Interviewer: A phenylalanine at the very end of the chain marks this site on our target, a bacterial metallo-beta-lactamase domain-containing protein. The binder is a nanobody, and both chains are numbered sequentially.

The target is: MWQLPFENYTGELVFLQEGDFIEVGEDRLAVLLTPGHSPGSLSFYAEKEGFVIGGDVLFNGSVGRTDLPGGSFTTLFQSIQTKLFVLPDDTKVYSGHGPVTTIGFEKMNNPYVKLF

The starting nanobody is: QVQLQESGGGLVQAGDSLRLSCTTSGSISGILKTGWFRQAPGEEREFGASILDNGITLYADSVKGRFTISRDNAKNTVYLQMNSLKAEDTAVYYCAAKQLTRGPGITVSDYWGQGTQVTVSS

Predicted starting complex, target first:
């Protein structure tokens, strides 16, 4: 199980792992381990609100870069297939880079990771 | 190039089982996943099941619990065990693979078999 240190509001290190939850405002986000960009890359899923925050994992029409130390495209591909593409198709994907997309759209159209 | 050869299709009765095989050959380095799609007459090709390089399996809801995908690495063969077959499982079943190839950048290529007919009579 991969963990990454996470510095909270008070400057303390907090380790997050698959299956943990965090509170952001009034939202409760499930922690998903989605390595590939880095070994400890995380995504945060708000099931009730229908969105996922992936950072550098899945973009509209693209994926996170994997050419830095610790990166692996094969690992990123597996993360997306097993952790993100299993979410409901209408789940919105926020990455902080480029337009908002959905799981369903990327499953059909993403040139790197589309289902088939 | 990657070549995919399906086998094991045929005519069976509802409730029967059937096992499909997909043998990969050629330049098979870099296979990310192998899987099965199916296409009934007049319908779009539908995802059935896949197995990733790391052994994790994925299934469409329509086949969960009835179909099992597995792999024999020594034979470069992926199997689809289909149990409790229904008339609605009648389709051409296609094996497909995704391959990662190296070059100036990353390329992911799709390969498809020719398909094998499965017919389930009621």
């Amino acid at each position: 199980m991969w963990q990454l240190p996470f510095e909270n509001y008070t400057g303390e290190l907090v380790f997050l792992q698959e299956g943990d939850f965090i509170e952001v405002g009034e939202d409760r986000l499930a922690v998903l381990l989605t390595p590939g960009h880095s070994p400890g890359s995380l995504s945060f899923y708000a099931e009730k609100e229908g969105f996922v925050i992936g950072g550098d994992v899945l973009f509209n029409g693209s994926v996170g870069r994997t050419d830095l130390p610790g990166g692996s495209f094969t690992t990123l591909f597996q993360s997306i297939q097993t952790k993100l593409f299993v979410l409901p198709d209408d789940t919105k994907v926020y990455s902080g880079h480029g337009p908002v997309t959905t799981i369903g759209f990327e499953k059909m159209n993403n040139p790197y990771v589309k289902l088939f | 190039q990657v070549q995919l050869q399906e086998s094991g299709g045929g005519l069976v009765q509802a409730g029967d089982s059937l096992r499909l095989s997909c043998t990969t050959s050629g330049s098979i380095s870099g296979i990310l996943k192998t899987g099965w799609f199916r296409q009934a007459p007049g319908e779009e090709r539908e995802f059935g099941a896949s197995i990733l390089d790391n052994g994790i399996t994925l299934y469409a809801d329509s086949v969960k619990g009835r179909f099992t995908i597995s792999r024999d690495n020594a034979k470069n063969t992926v199997y689809l065990q289909m149990n409790s077959l229904k008339a609605e499982d009648t389709a051409v079943y296609y094996c497909a693979a995704k391959q990662l190839t190296r070059g100036p950048g990353i390329t992911v290529s799709d390969y498809w078999g020719q398909g094998t007919q499965v017919t389930v009579s009621s």

How do they meet?

Designer: Every structure and outcome here is computed, and nothing is measured. That terminal residue, Phe116, rests against the binder's Lys33, Phe37, Ala96, Lys98 and Trp112. Nearby, a helical stretch of the target presents Phe73, Thr74, Phe77, Gln78, Gln81 and Thr82.

Interviewer: The first step edits the binder's leucine 32 to threonine in CDR1 and leucine 58 to valine in CDR2. What happens?

Designer: The pair underperforms the start by a wide margin in silico. Leu32 lies against target Thr74 and Phe77, while Leu58 only grazes target Gln81 and Val86. With both shortened, no reliable binding arrangement is predicted. Lost hydrophobic cover on Phe77 is a plausible cause, but the edits can't be separated.

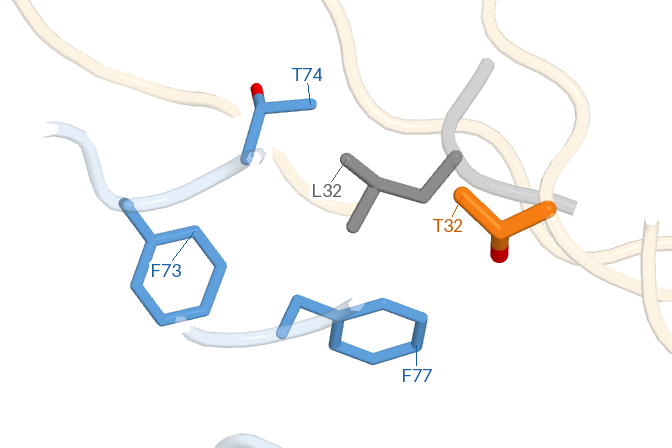
Leucine 32 to threonine, with the old side chain gray, the new one orange, and target Phe73, Thr74 and Phe77 blue. Only one of the repeated predictions is pictured each time, with dashes for its possible hydrogen bonds; the text goes by what most predictions agree on, which may be fewer bonds.

Interviewer: What about isoleucine 106 to leucine, in CDR3?

Designer: It underperforms badly in silico. Ile106 sits against target Phe73, and the leucine version has no dependable placement on the target. The two side chains are equal in size and similarly greasy, so the position of the branch seems to matter.

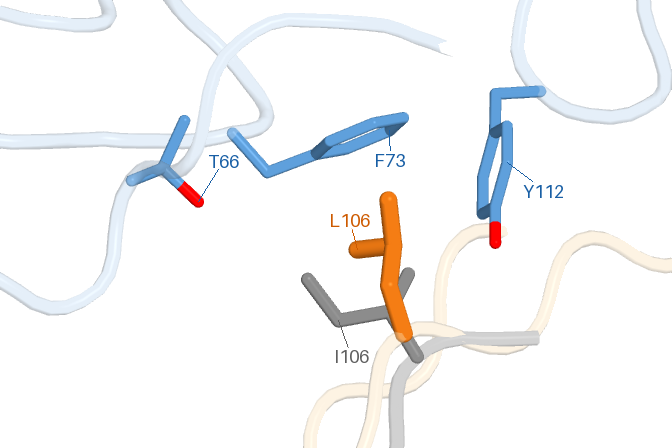
Isoleucine 106 to leucine, overlaid on the earlier pose, with target Thr66, Phe73 and Tyr112.

Interviewer: And leucine 32 to phenylalanine?

Designer: In silico, it heavily underperforms the start, which remains the current lead. Leucine's fit against target Thr74 and Phe77 gives way to an uncertain complex. Aromatic rings often pair well, but this space may be too tight for a broad, rigid ring.

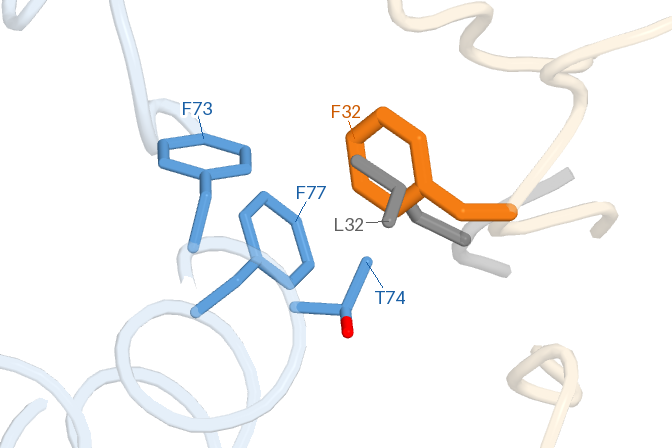
Leucine 32 to phenylalanine beside target Phe73, Thr74 and Phe77.

Interviewer: How does aspartate 53 to lysine, in CDR2, fare?

Designer: It outperforms the start in silico and becomes the current lead. Either residue only brushes target Thr74 and Gln78. Next door, binder Asn54 trades its hydrogen bond to Gln78 for one made through its backbone. Removing the negative charge may help the loop settle against the helix.

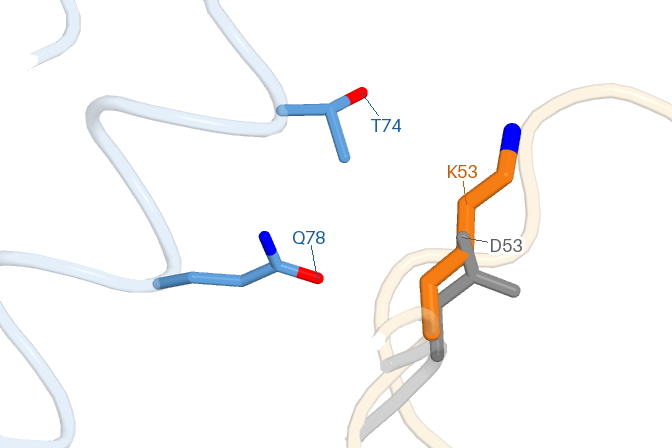
Aspartate 53 to lysine near target Thr74 and Gln78.

Interviewer: Next is isoleucine 56 to serine, in the same loop.

Designer: The two are about level in silico, so isoleucine stays. Ile56 presses on target Thr82, which the smaller serine hardly reaches. That contact appears to contribute little in this design.

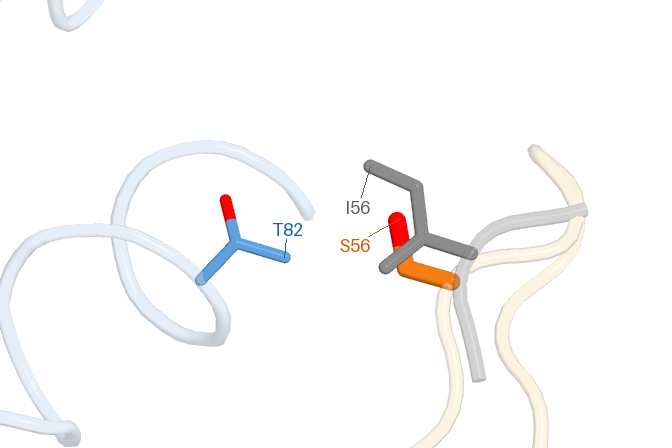
Isoleucine 56 to serine beside target Thr82.

Interviewer: What does leucine 58 to phenylalanine do?

Designer: It outperforms the current lead by a large margin in silico and is carried forward. Leu58 has no consistent target contact at this stage, whereas the ring reaches target Thr82. Threonine's methyl group offers a small nonpolar surface, and covering it probably explains the gain, which comes even though binder Lys33 loses its hydrogen bond to the backbone of target Leu115.

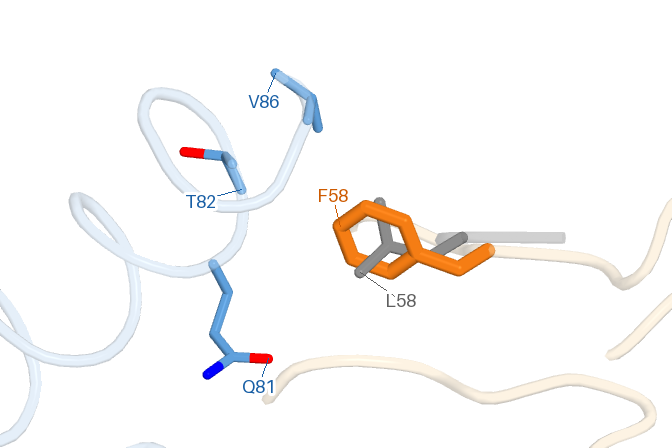
Leucine 58 to phenylalanine with target Gln81, Thr82 and Val86.

Interviewer: And threonine 34 to isoleucine, in CDR1?

Designer: That makes no real difference in silico and isn't kept. Neither side chain steadily touches the target, so the added hydrophobic surface presumably finds no partner there.

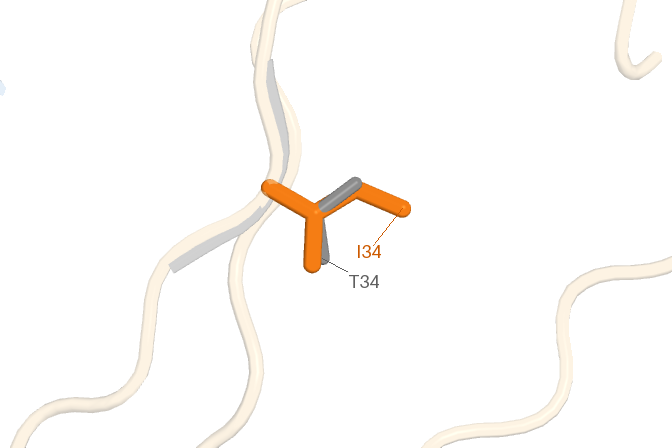
Threonine 34 to isoleucine, with no target residue close enough to draw.

Interviewer: The next step takes lysine 98 to glutamate, in CDR3.

Designer: The variant severely underperforms in silico. Lys98 lies along target Phe77, Leu115 and Phe116 and hydrogen-bonds to the backbone of target Lys114. With glutamate, no convincing complex emerges. Lysine offers a long nonpolar stem tipped with a hydrogen-bond donor, and a shorter, negative side chain likely fills neither role.

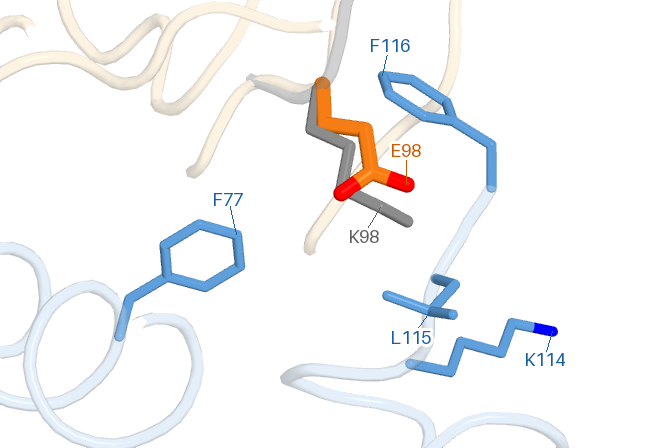
Lysine 98 to glutamate, overlaid on the earlier pose, with target Phe77, Lys114, Leu115 and Phe116.

Interviewer: What comes of valine 108 to methionine, also in CDR3?

Designer: Methionine greatly underperforms valine in silico. It keeps valine's contacts with target Phe73 and Tyr112 and adds Phe77, but binder Leu52 comes away from target Gln78. The longer chain may push the partners out of register, so touching more of the target needn't mean fitting it better.

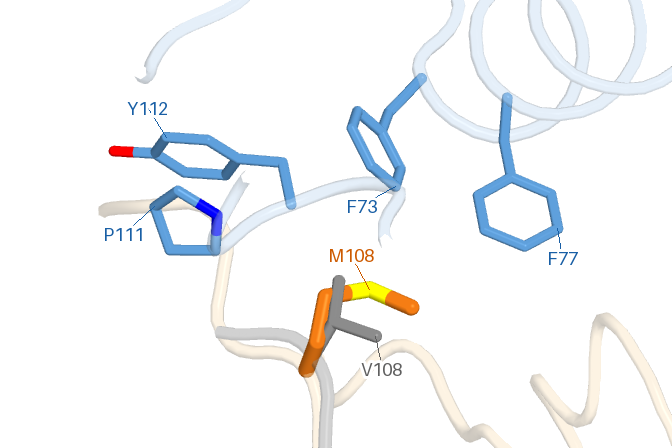
Valine 108 to methionine among target Phe73, Phe77, Pro111 and Tyr112.

Interviewer: How about lysine 98 to phenylalanine together with aspartate 110 to methionine?

Designer: Together they underperform sharply in silico. Lys98 has its packing and backbone bond beforehand, and Asp110, also in CDR3, skims target Phe116. Afterward the nanobody can't be placed with confidence. Phenylalanine, like glutamate, lacks lysine's donor, which fits a need for that bond, though the methionine could share the blame.

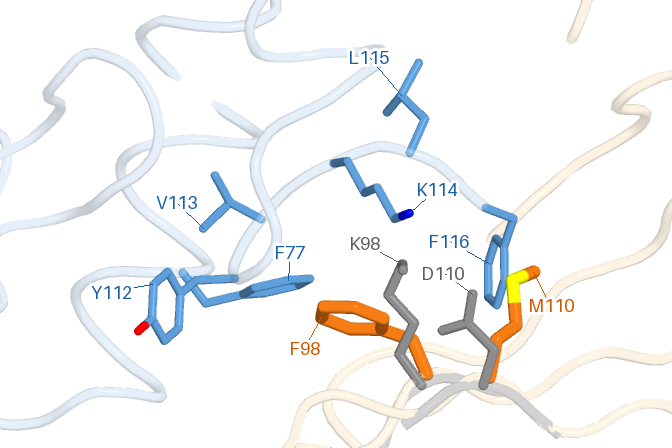
Lysine 98 to phenylalanine and aspartate 110 to methionine, overlaid on the earlier pose, with target Phe77 and Tyr112 through Phe116.

Interviewer: And threonine 101 to arginine with arginine 102 to glutamine?

Designer: This pair outperforms the current lead in silico, and both edits are kept. Neither CDR3 position holds a steady target contact before or after, and elsewhere binder Leu32 loses a contact with target Phe73. The contacts don't explain the gain, and neither edit can be credited alone.

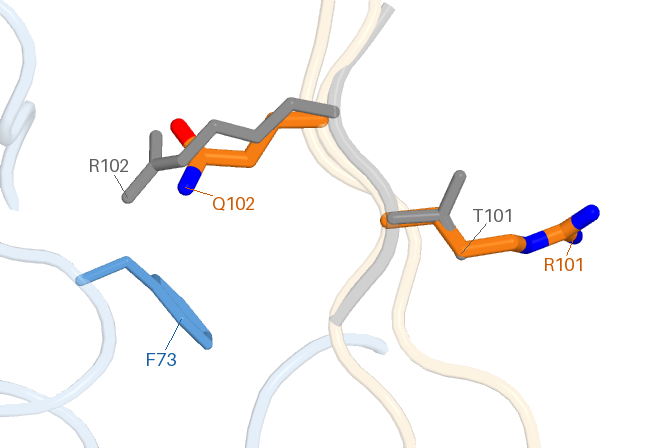
Threonine 101 to arginine and arginine 102 to glutamine, with target Phe73.

Interviewer: Next come lysine 53 to serine and glutamine 102 to tyrosine.

Designer: In silico it's roughly a tie, so the current lead stands. Ser53 hydrogen-bonds to target Gln78, which lysine only brushes, and binder Asn54 swaps its backbone bond to Gln78 for the earlier kind. Tyr102, like the glutamine, finds no lasting contact.

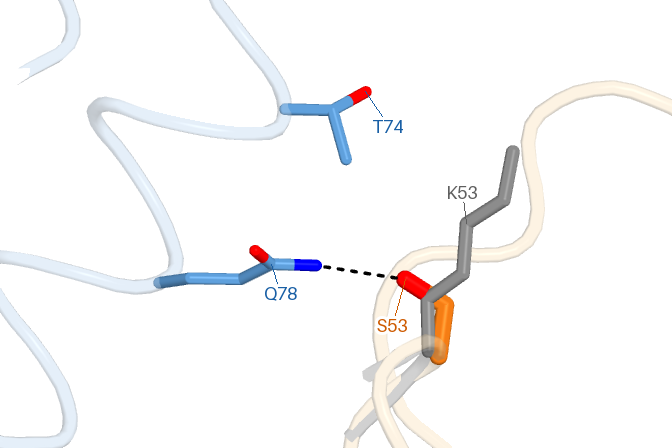
Lysine 53 to serine near target Thr74 and Gln78.

Interviewer: What about phenylalanine 58 to leucine?

Designer: The reversal underperforms by a long way in silico, so phenylalanine stays. The ring's contact with target Thr82 disappears, leaving leucine just grazing target Gln81. Seeing a large effect in both directions strengthens the case for the ring.

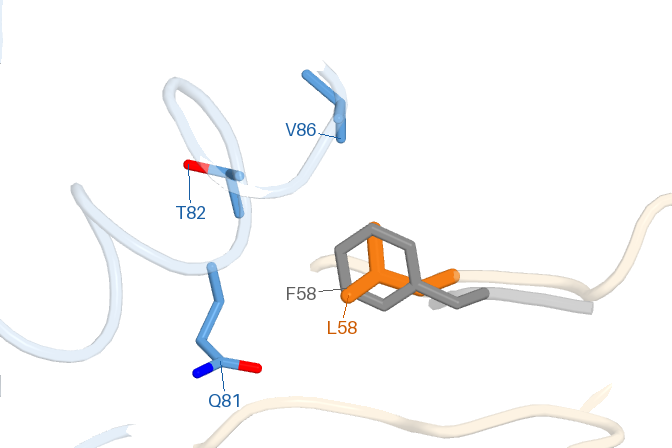
Phenylalanine 58 to leucine with target Gln81, Thr82 and Val86.

Interviewer: And lysine 53 to serine by itself?

Designer: It about matches the current lead in silico and isn't adopted. Serine again bonds to target Gln78, with the same switch at binder Asn54, so Tyr102 apparently adds little to the paired version. Since serine does as well as lysine, the earlier gain more likely comes from losing aspartate than from adding a positive charge.

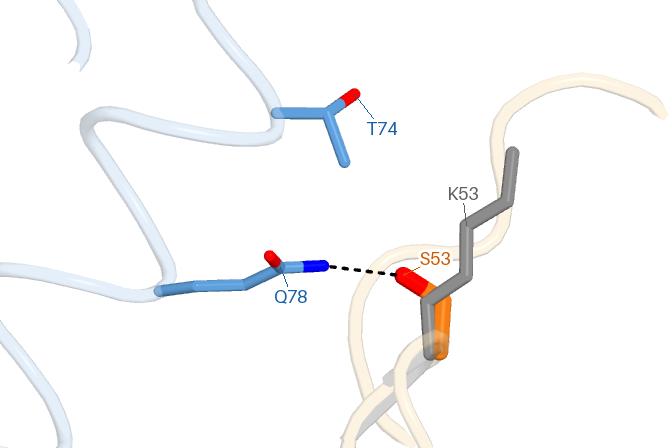
Lysine 53 to serine as a single edit, with target Thr74 and Gln78.

Interviewer: How does alanine 97 to leucine, in CDR3, compare?

Designer: Performance is essentially unchanged in silico, and alanine stays. Both residues make only glancing contact with target Phe116, so the extra bulk probably points elsewhere. Binder Leu32 regains its contact with target Phe73, to no evident benefit.

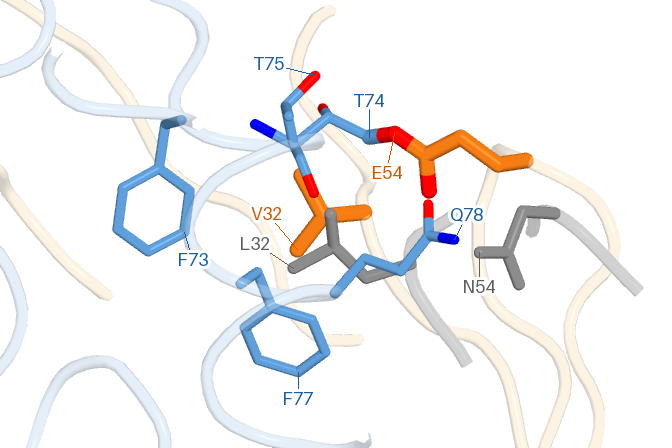
Leucine 32 to valine and asparagine 54 to glutamate.

Interviewer: And leucine 32 to valine with asparagine 54 to glutamate, the step that precedes that one?

Designer: That combination strongly underperforms the same current lead in silico. Leu32 covers target Thr74 and Phe77, and Asn54 both leans on and bonds to target Gln78, but the variant has no trustworthy docked structure. Valine may be too short, or an acid unwelcome in CDR2, and this step can't tell which.

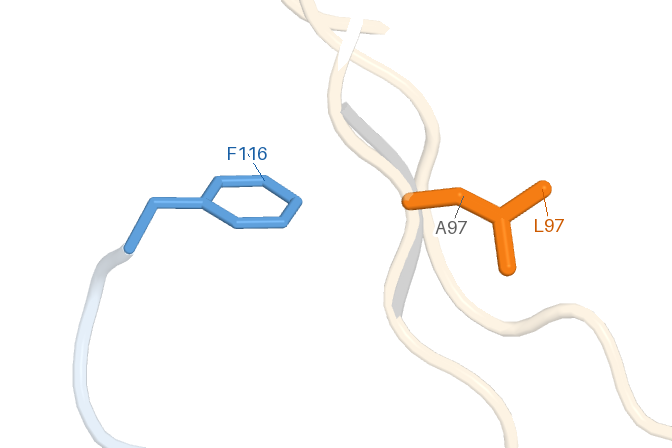
Alanine 97 to leucine beside target Phe116.

Interviewer: What of leucine 100 to isoleucine with isoleucine 106 to phenylalanine?

Designer: They underperform in silico and are dropped. Both CDR3 positions still meet target Phe73, and position 106 still meets target Tyr112. Binder Leu32 picks up Phe73, but binder Lys98 loses its contact with target Leu115. The altered shapes may shift the loop, though either edit could be responsible.

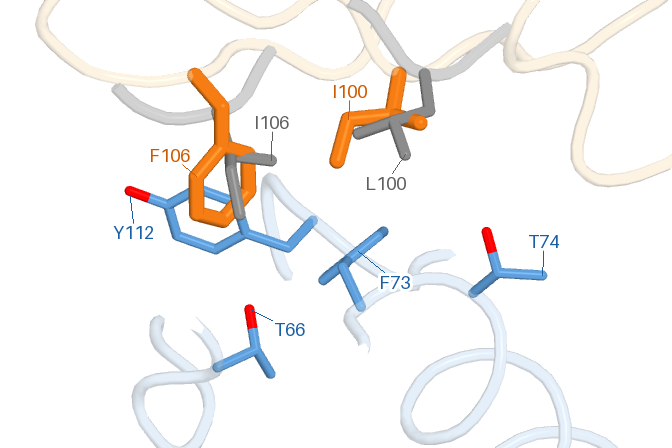
Leucine 100 to isoleucine and isoleucine 106 to phenylalanine, with target Thr66, Phe73, Thr74 and Tyr112.

Interviewer: Which design comes out best overall?

Designer: The one carrying aspartate 53 to lysine, leucine 58 to phenylalanine, threonine 101 to arginine and arginine 102 to glutamine. It far outperforms the start in silico, and its interface is predicted with confidence.

Its sequence is: QVQLQESGGGLVQAGDSLRLSCTTSGSISGILKTGWFRQAPGEEREFGASILKNGITFYADSVKGRFTISRDNAKNTVYLQMNSLKAEDTAVYYCAAKQLRQGPGITVSDYWGQGTQVTVSS

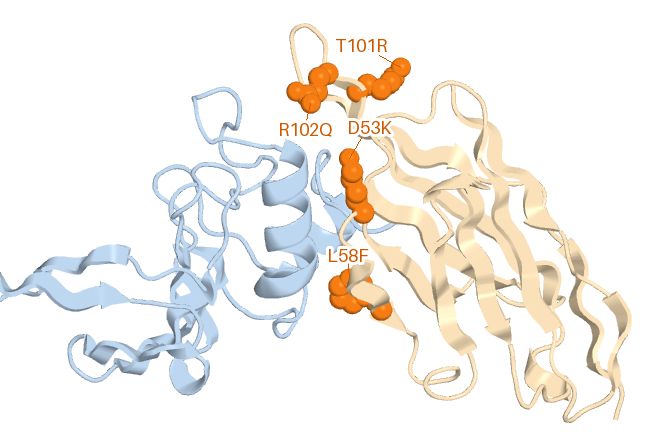
The whole final complex, with the target pale blue, the binder pale orange, and side chains that differ from the start as orange spheres.

Interviewer: So what does this target want from a binder?

Designer: The predictions favor closely fitted aliphatic side chains against its aromatic ones: binder Leu32 on target Phe77, and binder Leu100, Ile106 and Val108 around target Phe73, with the last two also meeting Tyr112. At the target's tail, they favor binder Lys98, whose stem helps surround Phe116 while it bonds to the backbone of Lys114. Against target Thr82, they strongly prefer phenylalanine to leucine at binder position 58. Lysine or serine suits binder position 53, and positions 34, 56 and 97 tolerate the replacements tried.

The choices they disfavor in the binder are an acid at 53 or 98, extra bulk at 32 or 108, and altered branching at 106. They favor adding contact at the rim of the site while preserving the shapes that already fit its aromatic center.